# A helical minibinder against plant ribosomal protein S6

The target was 30S ribosomal protein S6 from land plants: MPLYDFVVMVKPAVDRRGLVELMKRLGERVYSRNGVVTNIKSFGRVNLAYGIRKRDGRFFEGQMMQMSIMVPPAFPQELNFLNKDERLLRWMLIKNRGNNWSKVGKET

The starting design was a 70-residue minibinder with three helices: QSRIERKIKRLLRILNRAVMRNGNKKMRRLAPKVFLLYLLAVFKEEEIDEEEEEERIRELMEEVAEVAEQ

Structure prediction before any mutation:
Amino acid sequence: MPLYDFVVMVKPAVDRRGLVELMKRLGERVYSRNGVVTNIKSFGRVNLAYGIRKRDGRFFEGQMMQMSIMVPPAFPQELNFLNKDERLLRWMLIKNRGNNWSKVGKET
Amino acid sequence: QSRIERKIKRLLRILNRAVMRNGNKKMRRLAPKVFLLYLLAVFKEEEIDEEEEEERIRELMEEVAEVAEQ
């Protein structure tokens, strides 16, 4: 089952409850499709090298979070709702390419 | 970081294994609930009643242990 790092960046005006709601909705969708969430990181507010243009302006700052997930190959198709969420500046799904990562992550 | 967060993450790891193995149905139902607790711990909710949260975690751990004995 493929492993992804699911990275989201939201508008700086979104409050903590909104961030939690978004991440909750994402994780619930993962489990409903027989996936799992293995890790969650919040990077807090981050600066953007280039502004991201949205309908309500250009943003040079965002709130960045990462959710590591293991999901079936068809799962990325479930993410179309993110394209309609006004709170999101950007999202990325970074796939583990099956290189030596699993071997490097082994603990001694 | 917190002791509570580490306990929740450890519990979630057990439940995720059950989900991935398409195993115990009760564990599969518990996993998203424990995920939510993990998410809340990462965001450090300001109005967290630590006494109630510890009790909720204890109850979840007992439930998982009961299922694991089957």

The site comprised a target helix, running through R16, V20, K24 and Y31, and neighbouring strands bearing V36 to I40, M65, M67 and M70. Binder helix 1 lay against the strands, while helix 2 spanned both elements. All structures and outcomes described here were computed predictions of the interface, not measurements.

## Helix 2 and the strand contacts

The first variant combined Y38Q and L39K in helix 2, and was far less likely to bind, by the model. Binder Y38 had hydrogen-bonded to target N39 and the I40 backbone, while L39 had rested against target V20, M23, K24 and I40. No reliable pose emerged, but a shortened hydrogen-bonding side chain and a charge in a largely nonpolar patch were both plausible liabilities.

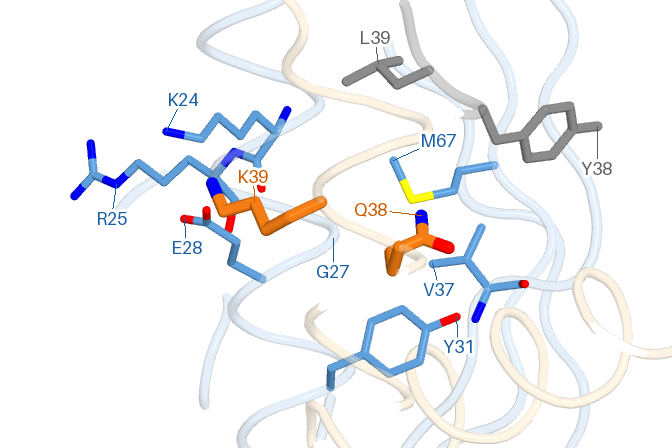
L39K and Y38Q, laid onto the earlier pose near target K24, Y31 and M67, with old side chains gray, new ones orange and target residues blue. In every panel, a dashed line is a polar contact in that particular model; the description keeps to bonds found in a majority of the models.

With M20L in helix 1 and E59R in helix 3, the modelled interaction got stronger. Leucine kept methionine's contacts with target V36 and M70 and added M1, perhaps fitting this greasy surface with less flexibility to lose. Position 59 made no lasting target contact, though its contribution could not be separated. This variant became the current lead.

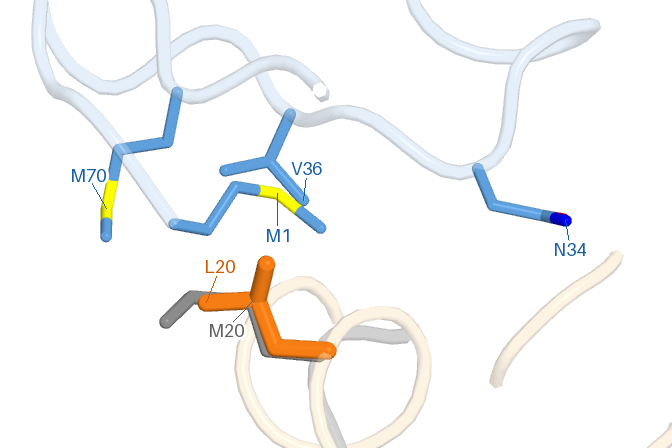
M20L beside target M1, N34, V36 and M70.

The helix 2 replacements A31L, P32A, L39S and F43L were together predicted to impair binding severely. Binder L31 still touched target Y31, but A32 did not. The small, polar S39 only grazed target M23 and I40, and L43 lost M23, suggesting a poorly filled hydrophobic patch.

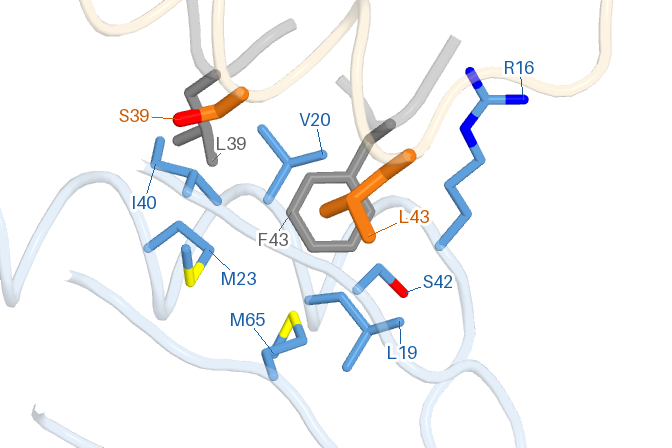
F43L and L39S among target L19, V20, M23, I40 and M65.

## Around target Y31

A variant carrying E5I (helix 1), A31G (helix 2), K44G (the following loop) and L60Y (helix 3) was predicted to be very harmful. Without its methyl group, binder position 31 scarcely reached target Y31, and G44 lost the backbone hydrogen bond to target R16. Positions 5 and 60 stayed off the interface. Glycine's flexibility may also have loosened helix 2.

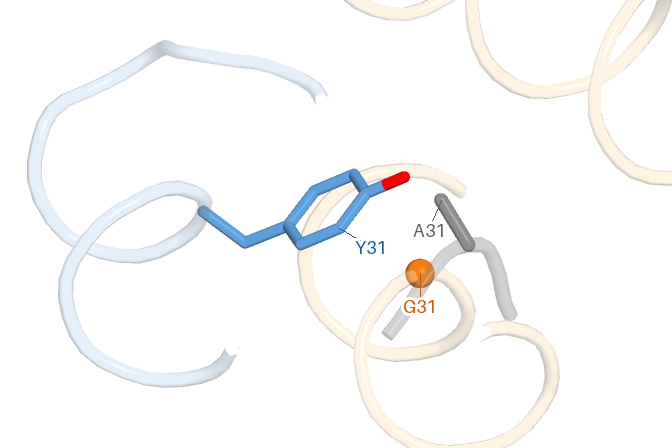
A31G next to target Y31.

Pairing A31G with R13Q in helix 1 made the modelled interaction much weaker. Position 13 had no stable target contact either way. G31 again offered the target's Y31 ring little, and binder V19 lost target Y31 and N34, so the missing methyl was the likelier cause.

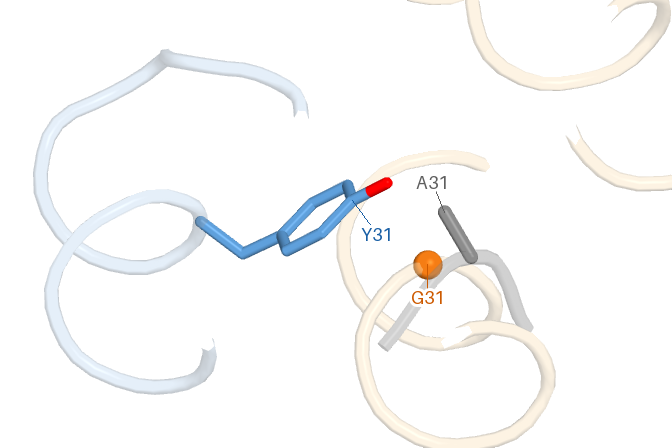
A31G and the ring of target Y31.

## The strand edge and adjoining patch

N16L in helix 1, together with Y38Q, was predicted to be strongly deleterious. Binder N16 had hydrogen-bonded to target Y31 and the V37 backbone; leucine, which cannot do so, lay against V36, T38 and W101. Q38 kept only packing against target I40. Nonpolar contact apparently did not compensate for the lost hydrogen bonds.

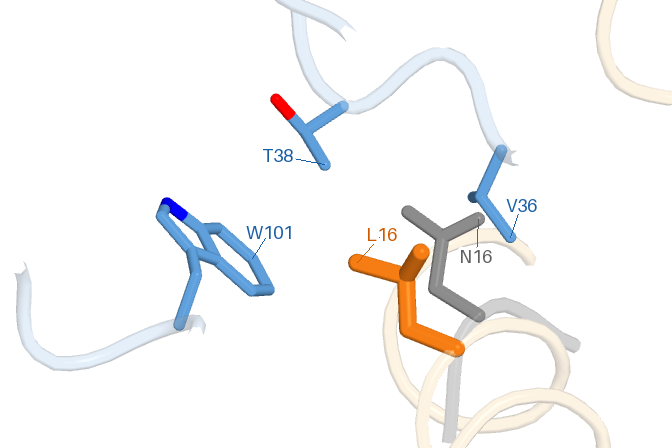
N16L near target V36, T38 and W101, with the old binder laid onto the new pose.

The next variant, N16Y, V19W, A31M and F35N, spanned helices 1 and 2 and was much less likely to bind, by the model. Binder F35 had covered target K24, G27, Y31, V37, I40 and M67, whereas the smaller, polar asparagine reached only Y31 and V37. Y16 lost asparagine's hydrogen bonds, W19 retained only target N34, and M31 stayed on Y31. Helix 1 shifted toward target W101, possibly pushed by the bulky rings.

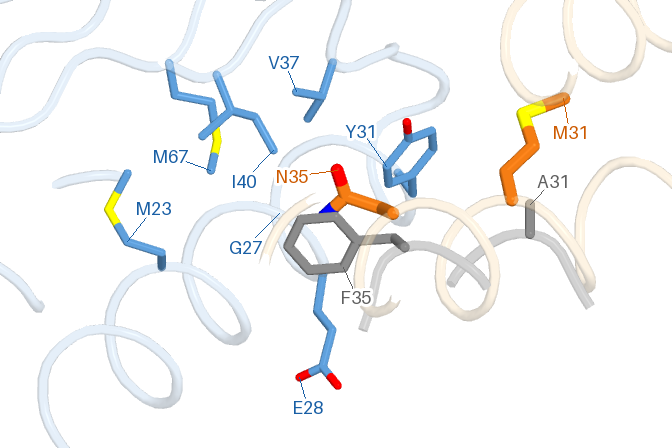
F35N and A31M near target G27, Y31, V37, I40 and M67.

For L12M in helix 1 with L39I, the prediction was a large impairment of binding. Binder M12 gained packing against target V37, but I39 lost I40, and P32 lost target Y31. Isoleucine branches closer to the backbone than leucine, so shape may have mattered here as well as hydrophobicity.

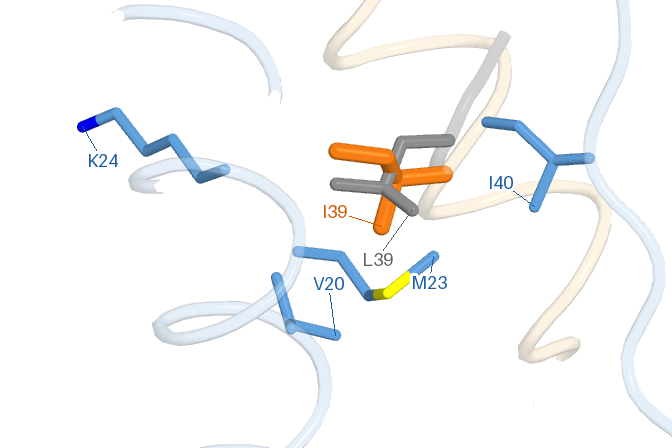
L39I beside target V20, M23, K24 and I40.

## Along the target helix

The combination of R13Q, L36I (helix 2), D49S (loop) and E66R (helix 3) was predicted to be beneficial. Binder I36 lay against target K24 as leucine had, a reasonable match for lysine's hydrocarbon stem. The other replaced positions made no persistent contact, while binder E45 newly touched target R16. The contacts did not single out a cause. All four replacements were carried into the current lead.

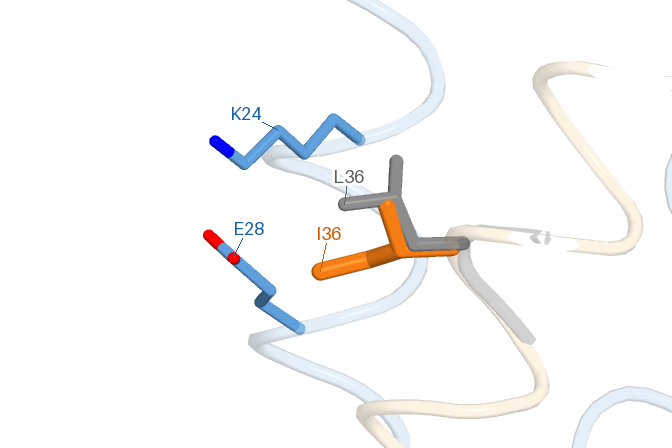
L36I near target K24 and E28.

Introducing R28I and P32I in helix 2 weakened the modelled interaction. Both isoleucines touched target Y31, which previously P32 had done but R28 had not. Binder V19, however, lost target Y31 and N34, so extra bulk may merely have rearranged the packing around the ring.

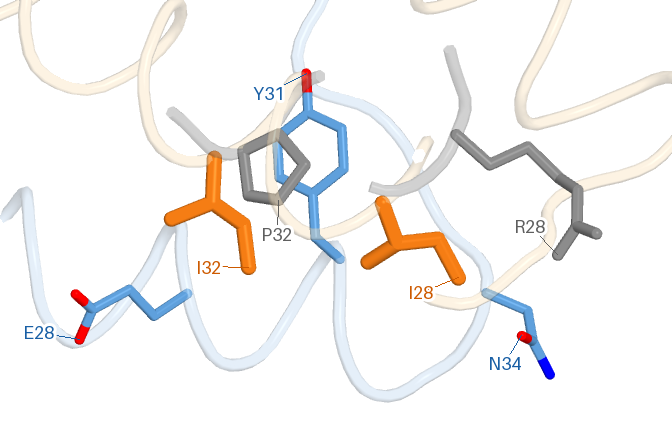
P32I and R28I around target E28, Y31 and N34.

A31G with P32I was predicted to be harmful. Binder I32 reached target E28 as well as Y31, and E45 formed a salt bridge with target R16. These gains seemingly failed to offset G31's faint contact with Y31, V19's loss of Y31 and N34, and F43's loss of target M23.

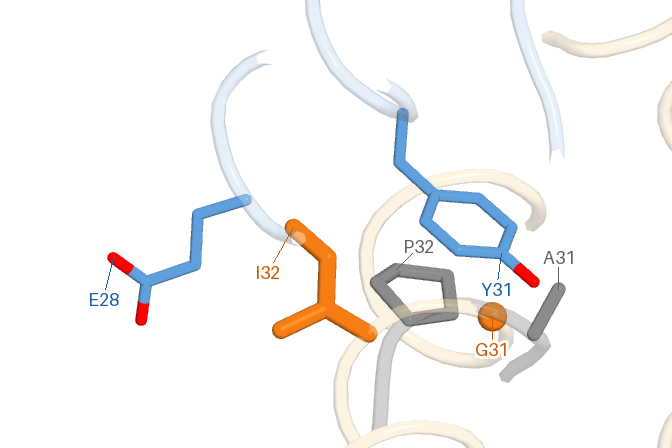
P32I and A31G beside target E28 and Y31.

## The periphery and the helix faces

S2E near the amino terminus and E53I in helix 3 left the binder less likely to bind, by the model. Neither position engaged the target before or after. Binder F43 lost its backbone hydrogen bond and packing with target R16, for no evident reason.

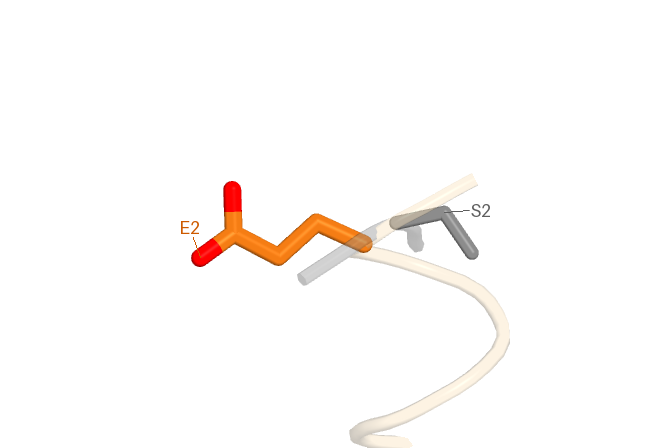
S2E, with no target residue close enough to draw.

When A31G accompanied E69N in helix 3, the modelled interaction became far weaker. Position 69 stayed clear of the target, while G31 and V19 repeated their losses around target Y31. Binder R28 gained a hydrogen bond to target N34, apparently a poor substitute.

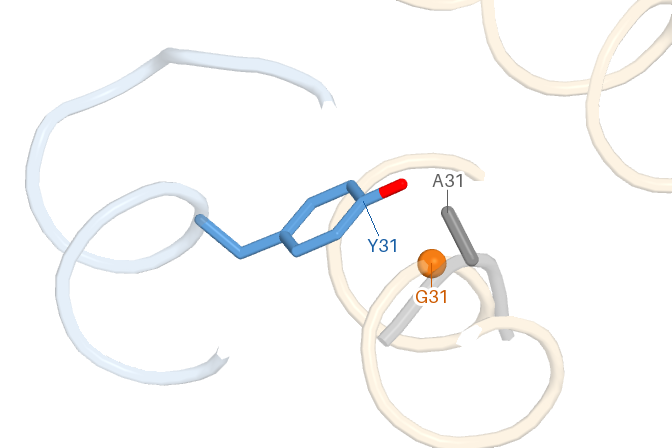
A31G facing target Y31.

Combining N16H, V19A, I36A and the loop replacement E45F was predicted to be highly deleterious. The model could not place this variant confidently. The replacements altered the binder's hydrogen-bonding partner for target Y31 and V37, trimmed side chains covering target V36 and K24, and removed a negative charge beside target R16. Any of these might have contributed.

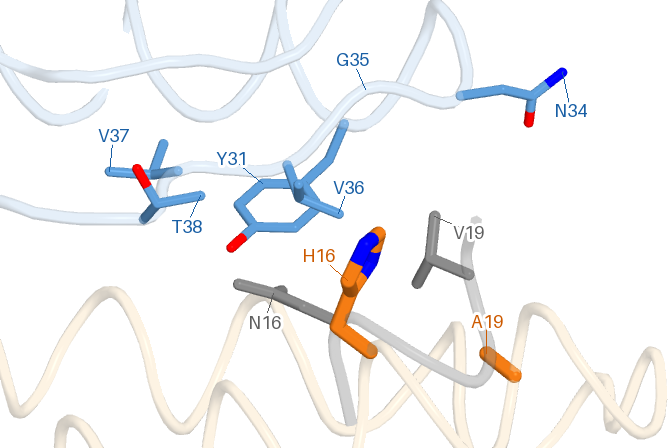
N16H and V19A near target Y31, N34, V36 and V37.

S2P, N16L, F35L and Y38N together were predicted to impair binding greatly. Again there was no dependable pose. Binder S2 had been off the interface, but N16's amide and the rings of F35 and Y38 had all engaged the target strands, and losing them together probably removed too much support.

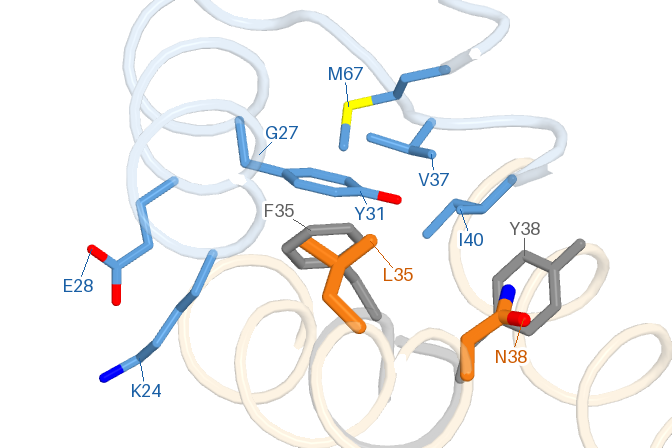
F35L and Y38N near target K24, Y31, V37, I40 and M67.

A variant with K26A and P32I, both in helix 2, was predicted to be deleterious. Position 26 did not engage the target. Binder I32 kept proline's contact with target Y31, yet V19 again lost Y31 and N34. Proline's compact, rigid ring may have positioned helix 2 better.

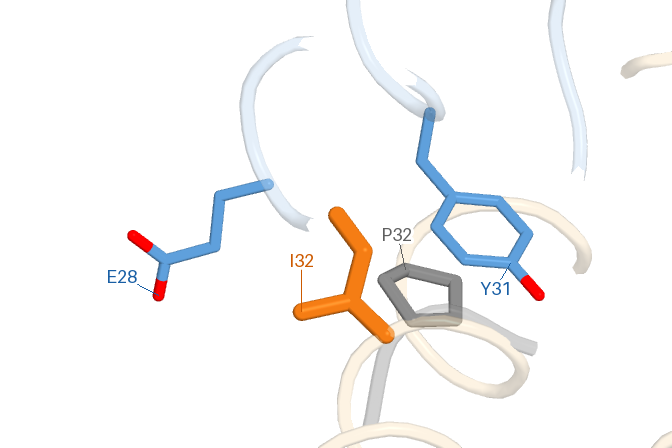
P32I beside target E28 and Y31.

The modelled interaction also weakened with S2E, A31G, P32I and F43A. At the end of helix 2, binder F43 had contacted target R16, L19, V20, M23, S42 and M65; alanine kept only the backbone hydrogen bond to R16. G31 and I32 behaved as in their earlier pairing. That pairing had fared comparably, so the ring's own importance remained uncertain.

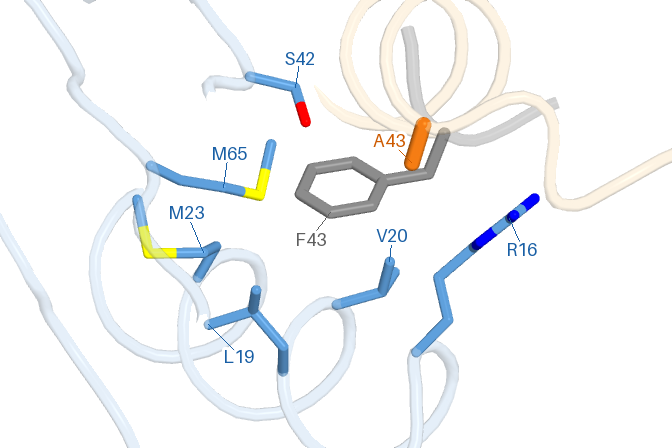
F43A near target R16, L19, V20, M23, S42 and M65.

A18L in helix 1 with K33R in helix 2 was predicted to impair binding. Neither position held a target contact before or after, although binder V19 lost target Y31 and N34. An indirect packing change was possible, but the contacts left the cause open.

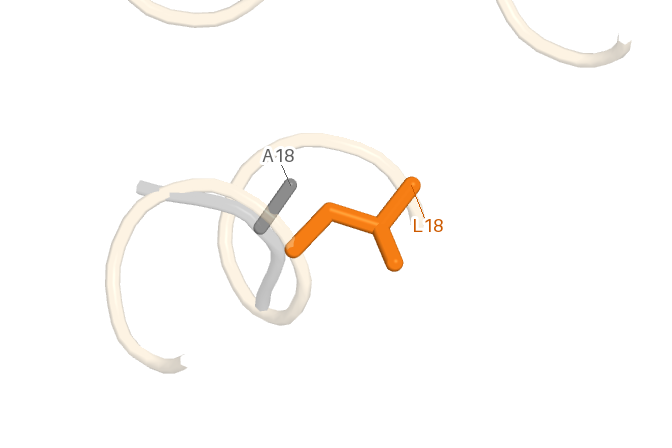
A18L, with no target residue near enough to show.

## The whole interface

The best design overall carried R13Q, M20L, L36I, D49S, E59R and E66R: QSRIERKIKRLLQILNRAVLRNGNKKMRRLAPKVFILYLLAVFKEEEISEEEEEERIRRLMEEVARVAEQ

Its interface was confidently modelled, and it was predicted to bind better than the starting design.

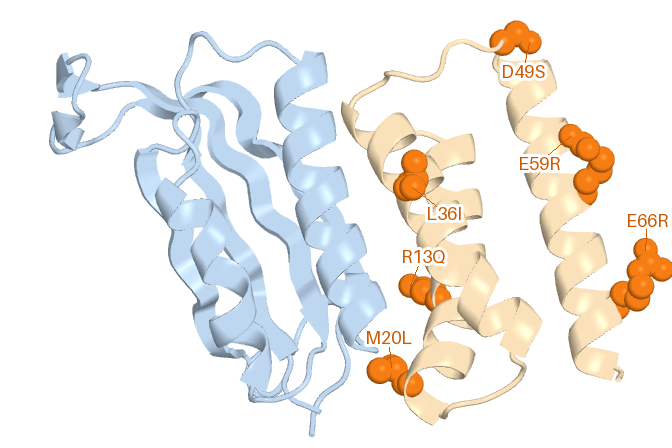
The final complex, with the target pale blue, the binder pale orange and side chains differing from the start as orange spheres.

The predictions favored a hydrophobic helix 2 face: aromatic F35 and leucine at 39 between the target's helix and strands, supported by I36, V42 and F43. Along the strand edge they favored hydrogen bonds from binder N16 to target Y31 and V37, from Y38 to target N39 and I40, and from K9 to target N39. Around target Y31 they favored compact binder A31, P32 and V19, with L20 covering target M1, V36 and M70.

They disfavored glycine at binder position 31, isoleucine at 32, charged, polar or beta-branched residues at 39, and the replacements tried for N16, F35 and Y38. Because every variant combined replacements, these preferences remained inferences rather than isolated effects.